User: A tryptophan sits beside a helix rich in leucine and isoleucine on my target, a bacterial response regulator. How does my nanobody meet that surface?

Target: MGTKKILVVDDDPLTCELISKILEINGFETAIVTEHKKVLETTKNEQPDLILMDYHLGTTHGLEILQLVKAKPWGQDIPIIIASGIDRKSVVLDAGADAFLLKPFDWAELVAAVNDLLQE

Starting nanobody: QVQLQESGGGLVQAGGSLRLSCAASGTTFSGKLTGWYRQAPGKERELVASIFIGDITVYADSVKGRFTISRDNAKNTVYLQMNSLKPEDTAVYYCAVLKGGLISLSEDFFYWGQGTQVTVSS

In silico complex, binder last:
Amino acid sequence: MGTKKILVVDDDPLTCELISKILEINGFETAIVTEHKKVLETTKNEQPDLILMDYHLGTTHGLEILQLVKAKPWGQDIPIIIASGIDRKSVVLDAGADAFLLKPFDWAELVAAVNDLLQE
Amino acid sequence: QVQLQESGGGLVQAGGSLRLSCAASGTTFSGKLTGWYRQAPGKERELVASIFIGDITVYADSVKGRFTISRDNAKNTVYLQMNSLKPEDTAVYYCAVLKGGLISLSEDFFYWGQGTQVTVSS
């Protein structure tokens, strides 16, 4: 039984570092992606147990990446949380996201959402 | 009412060291994202270092290895130890804190101190 791995996707590297360290102190492993074009390849290579992804990723939206990941056999069962500064919950859940976090969120909200989706 | 008071700034020669302190009233640093930001003349305010739960720390690349953020919860004080100072570190340094356990590096969610001037001469 290995440590669960979370892929953190956000185009701000300092935000990625902060979130990753919070997840790591809470018992998770992390991998970081700051460029939207690398999300699919990194997901395939890292095989994360969950993806936490910002809605805005430079010139694209996280929903496009969500749909691409869910279309792949190696990605279709990976839970995906979308985070946004604007309440987009119904839109992202309708598109196939497994949860939504409204920014700014409390670290406890983040950990709870991850645990709920990784519950066995 | 939240008040943050920085101290420890001043004039120092390149290669020198300074230690900044920030004391808080009306809030506590324990359990909250706390940081140091700086603003040089003609530039935008930028994150220097932050500290959070479990002594999680994040540093700007320009200061990694030279600056250390720390916290003393009993004194309700956060510190920035600045070593190997360069003229490029000249700026007003601000202490900042978020409410509760919020995660954000956006300036909009912080309480701010008044700032302390750090000047590094060549």

Reply: All structures and binding outcomes here are computed, not measured. Numbering runs sequentially along each chain, not by an antibody scheme.

The binder's CDR2 residues F52 and I53 lie against that tryptophan, target W107. Binder L33, L47, I56 and V58 line the target helix from L14 to I25. In CDR3, I103 reaches between that helix and W107, and forms a backbone hydrogen bond with target F105. This design is the first baseline.

User: What does I103F do in the binder?

Reply: Predicted affinity is lower. The isoleucine touches target L18, I22, F105 and W107, whereas the mutant cannot be placed reliably. A rigid ring may suit this spot less well than a branched aliphatic chain. The baseline stays.

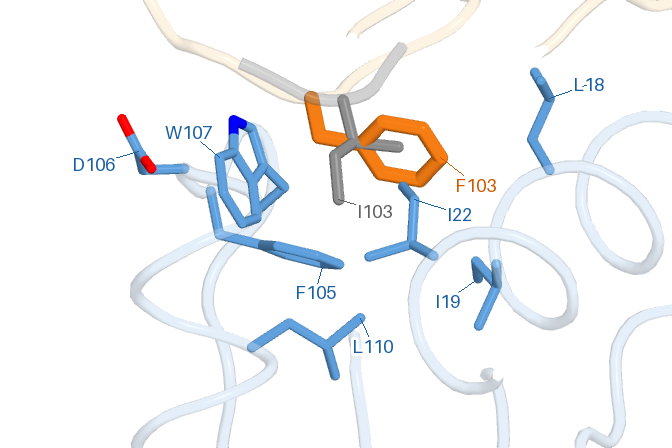
I103F is shown with the old side chain in gray, the new in orange, and target residues including L18, I22 and W107 in blue. Dashes in these pictures mark polar contacts in a single prediction; the discussion ignores those that don't recur across predictions.

User: What about L105F/F109L?

Reply: This mutant has higher predicted affinity and becomes the baseline. Binder F105 keeps the leucine's contacts with target L14 and L18 and adds T15, while L109 rests on target P104 as the phenylalanine did. Binder F52 also gains target L18, and I53 gains I25. Fuller coverage of the helix may help, though neither change is tested alone.

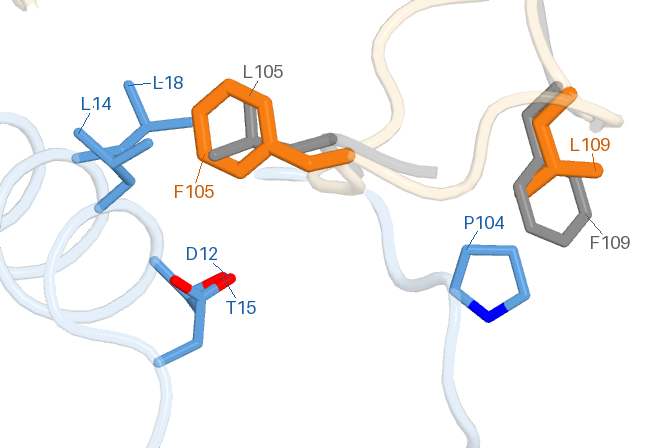
L105F/F109L is shown with target L14, T15, L18 and P104.

User: And E107P?

Reply: Predicted affinity is higher, so the proline is carried forward. Neither residue has a lasting contact with the target, so contacts do not explain the gain. Proline might restrain CDR3 in a useful shape.

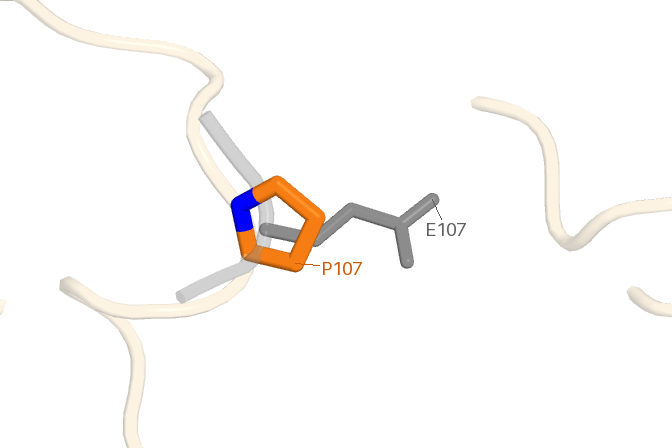
E107P is shown with no target residue near enough to draw.

User: How does I56N fare?

Reply: It gives much lower predicted affinity and is dropped. Binder I56 lies across target K21, I22 and I25, and with asparagine no dependable arrangement emerges. A polar amide is probably a poor partner for this largely hydrocarbon surface.

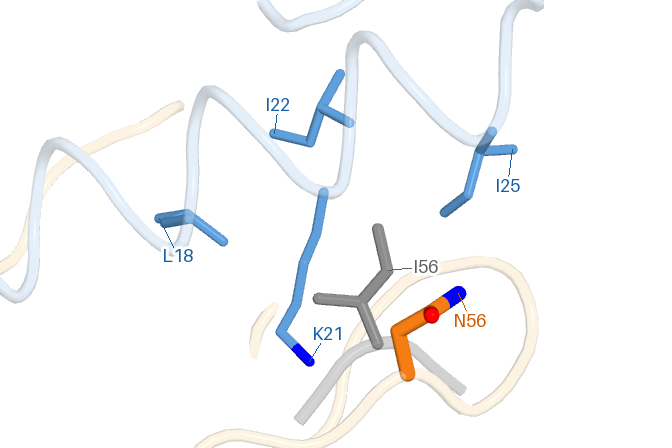
I56N is shown beside target L18, K21, I22 and I25.

User: What happens with L98V/L102E?

Reply: Predicted affinity comes out higher, and both changes join the baseline. Binder position 98 makes no steady contact either way. Binder L102 touches target P104 and F105, while the glutamate keeps only P104. Next door, binder I103 trades target L18 for I19 and D106. That reseating may be the benefit, but it cannot be assigned to either change.

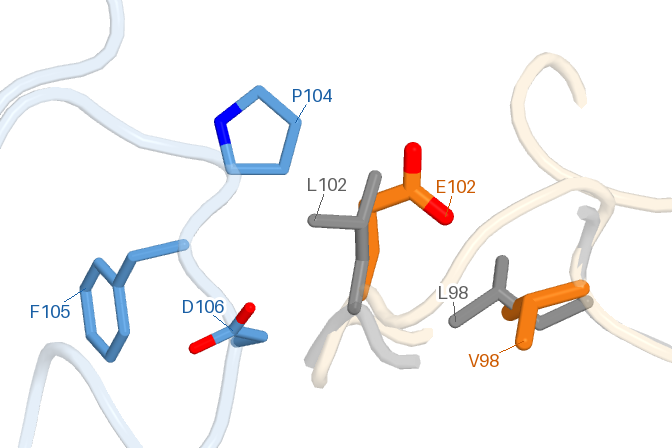
L98V/L102E is shown with target P104, F105 and D106.

User: What about I56L/F105W?

Reply: Predicted affinity is far lower, so the baseline holds. Binder I56 covers target K21, I22 and I25, and binder F105 now covers L14 and L18, but the mutant's placement is uncertain. Both replacements are hydrophobic, which suggests that branching or bulk matters too.

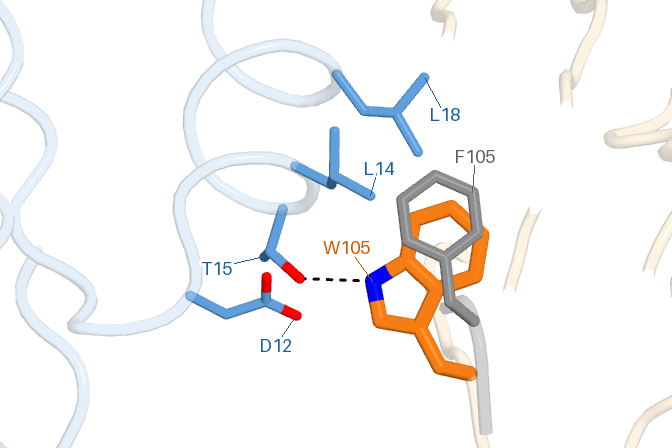
F105W is shown near target D12, L14, T15 and L18.

User: And F52M/V58K?

Reply: The pair has much lower predicted affinity and is not kept. In the baseline, binder F52 meets target I22 and W107, and V58 meets L14, E17 and L18. The mutant has no trustworthy bound position. Lysine could in principle pair with target E17, but it would also bring charge beside exposed leucines.

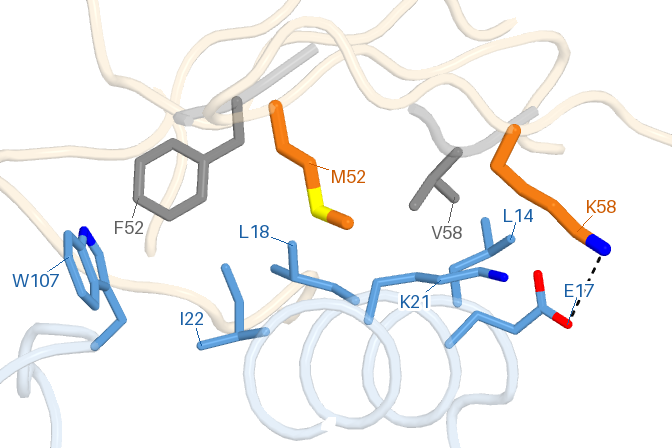
F52M/V58K is shown with target L14, E17, L18, I22 and W107.

User: What does G101M/I103F do?

Reply: Predicted affinity ends up far lower, leaving the baseline in place. Binder position 101 only grazes the target as glycine or methionine. F103 retains the isoleucine's contacts and backbone hydrogen bond, and adds target L18 and L110. Touching more of the target evidently need not mean fitting it better, and losing glycine's flexibility may also cost something.

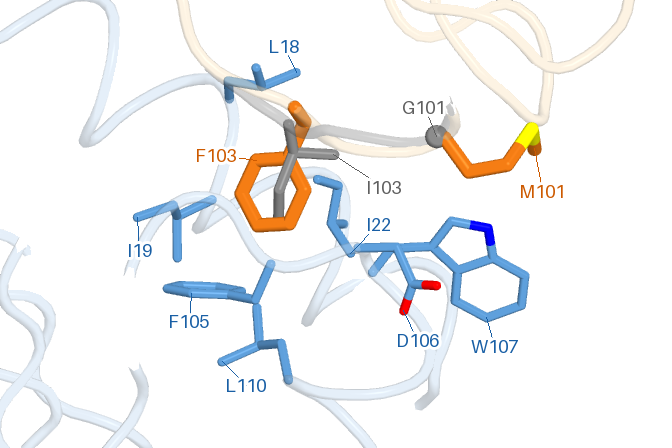
G101M/I103F is shown among target L18, I22, F105, W107 and L110.

User: How about L33G/I53L?

Reply: Much lower predicted affinity rules this mutant out. Glycine loses binder L33's contact with target L18, and L53 keeps target W107 but loses I25. Binder F52 also leaves target I22 and W107, although I56 gains W107 and I103 swaps I19 for L18. The disturbance seems to spread beyond the changed positions.

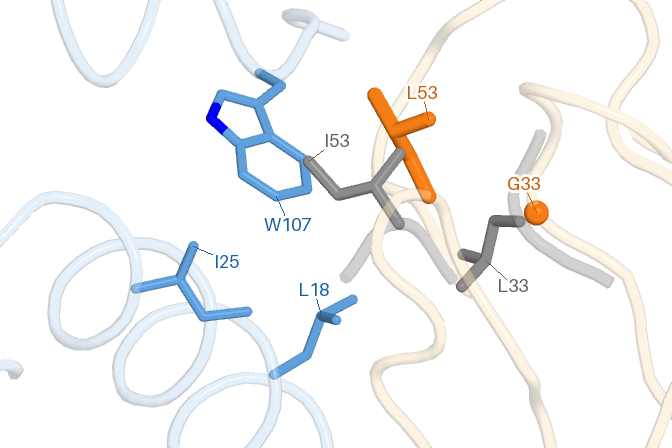
L33G/I53L is shown with target L18, I25 and W107.

User: And E102G/F105L?

Reply: Predicted affinity is much lower, and neither change stays. Binder E102 rests on target P104, whereas glycine only brushes that loop. Binder L105 still reaches target L14 and L18, but I53 loses target I25, and I103 shifts from I19 to L18. A looser CDR3 or thinner cover on the helix could be responsible.

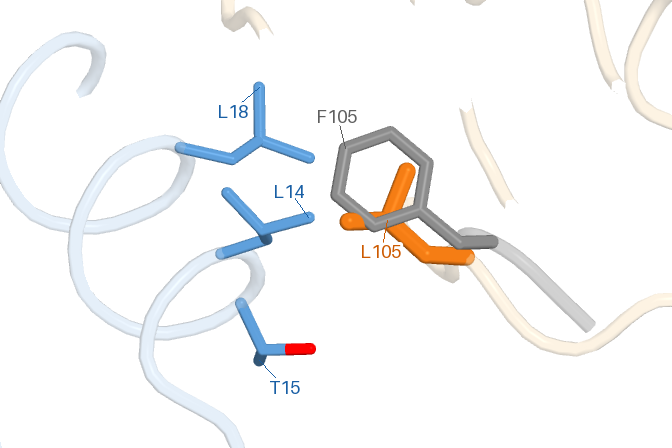
F105L is shown against target L14, T15 and L18.

User: What does F52M do alone?

Reply: It leaves predicted affinity lower, so F52 remains. The ring sits against target I22 and W107, while methionine merely skims them and L18. Binder I103 also loses target I19. A broad aromatic face appears to suit this spot better than a flexible chain.

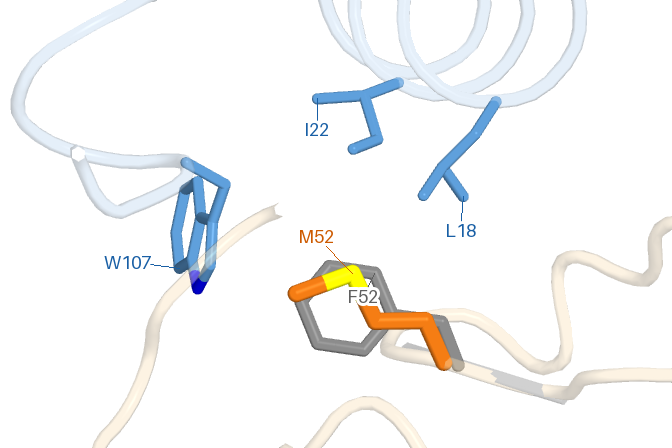
F52M is shown beside target L18, I22 and W107.

User: What about S104Y?

Reply: Predicted affinity is lower, and the serine stays. Binder S104 has no steady partner, while tyrosine reaches target K103, P104 and F105. These added contacts do not explain the decline.

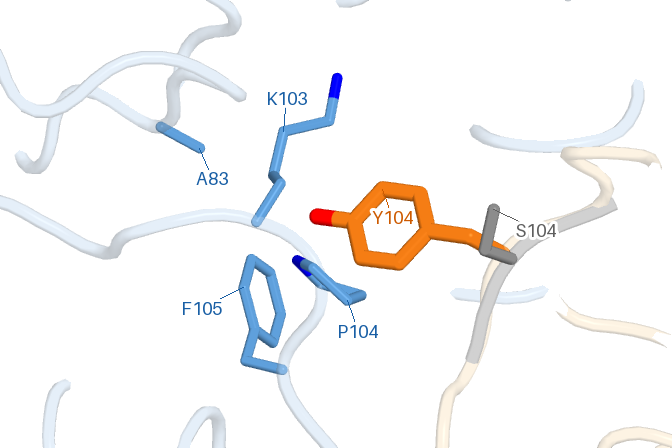
S104Y is shown with target A83, K103, P104 and F105.

User: How does L33G/S104T fare?

Reply: Its predicted affinity is far lower than that of the baseline, which stands. The mutant cannot be positioned with confidence. Binder L33 touches target L18 while S104 has no steady contact, so losing the leucine is a plausible cause, though threonine may contribute.

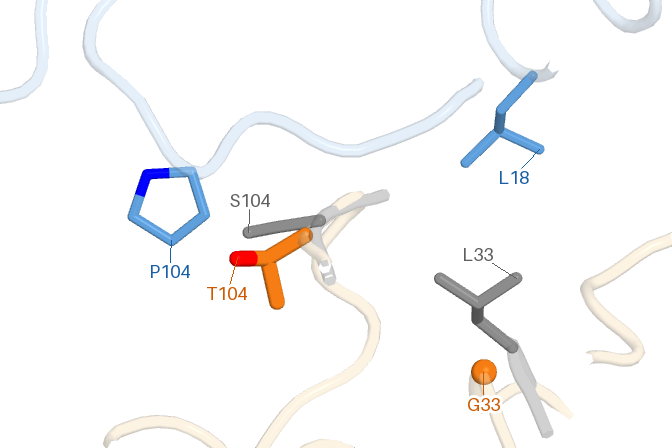
L33G/S104T is shown with target L18 and P104.

User: And E102Q/I103F?

Reply: Predicted affinity is much lower, so the pair is set aside. Glutamine keeps target P104 and adds F105. Binder F103 keeps the backbone hydrogen bond and adds target L18, while V58 loses target L14. The result agrees with I103F alone, but the glutamine's share is unknown.

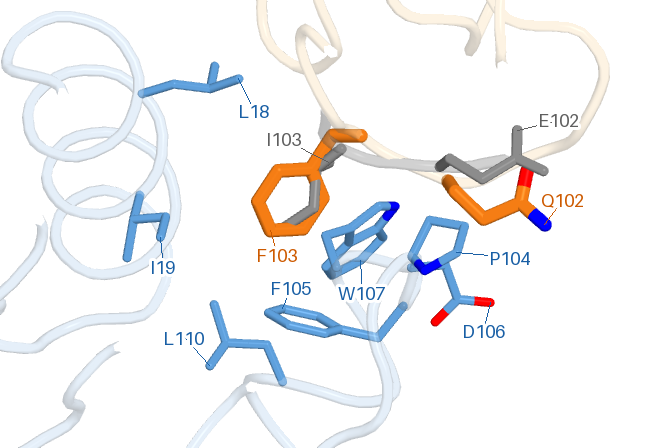
E102Q/I103F is shown among target L18, I19, P104, F105 and W107.

User: What happens with I56L/V58P?

Reply: The mutant shows far lower predicted affinity, and the baseline is unchanged. Binder I56 and V58 together span the target helix from L14 to I25, and their replacements yield no reliable complex. Proline may distort the binder's strand, and leucine's different branching may fit poorly.

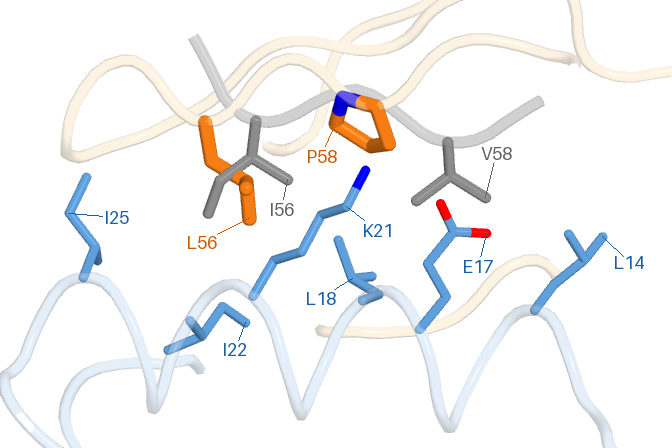
I56L/V58P is shown along target L14, E17, L18, K21, I22 and I25.

User: Which design is best overall?

Reply: The one carrying L98V/L102E/L105F/E107P/F109L. Its predicted affinity is much higher than the starting nanobody's, and its interface is modelled with moderate confidence.

Final nanobody: QVQLQESGGGLVQAGGSLRLSCAASGTTFSGKLTGWYRQAPGKERELVASIFIGDITVYADSVKGRFTISRDNAKNTVYLQMNSLKPEDTAVYYCAVVKGGEISFSPDLFYWGQGTQVTVSS

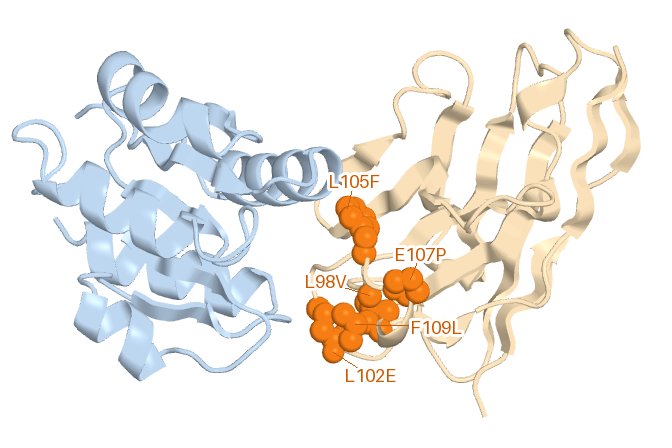
The final complex is shown with the target in pale blue, the binder in pale orange and the changed side chains as orange spheres.

User: What does this target want from a binder?

Reply: The predictions favor closely fitted hydrophobic side chains over the target helix and W107. On the binder, that means isoleucine at 103, with its backbone bonded to target F105, an aromatic ring at 52, and branched aliphatic residues at 33, 53, 56 and 58. Binder L47 covers target L14. Polar support comes from binder T57, whose backbone hydrogen bonds to target K21, and binder K64, which forms a salt bridge with target E17.

In CDR3 they favor proline at 107, and phenylalanine at 105 over target L14 and L18 together with leucine at 109 against target P104. Binder V98 and E102 are likewise supported only as a pair.

They disfavor asparagine at 56, methionine at 52, phenylalanine at 103 and tyrosine at 104. Combinations that put glycine at 33 or 102, leucine at 56, or lysine or proline at 58 also fare poorly, and extra contacts alone do not assure higher predicted affinity.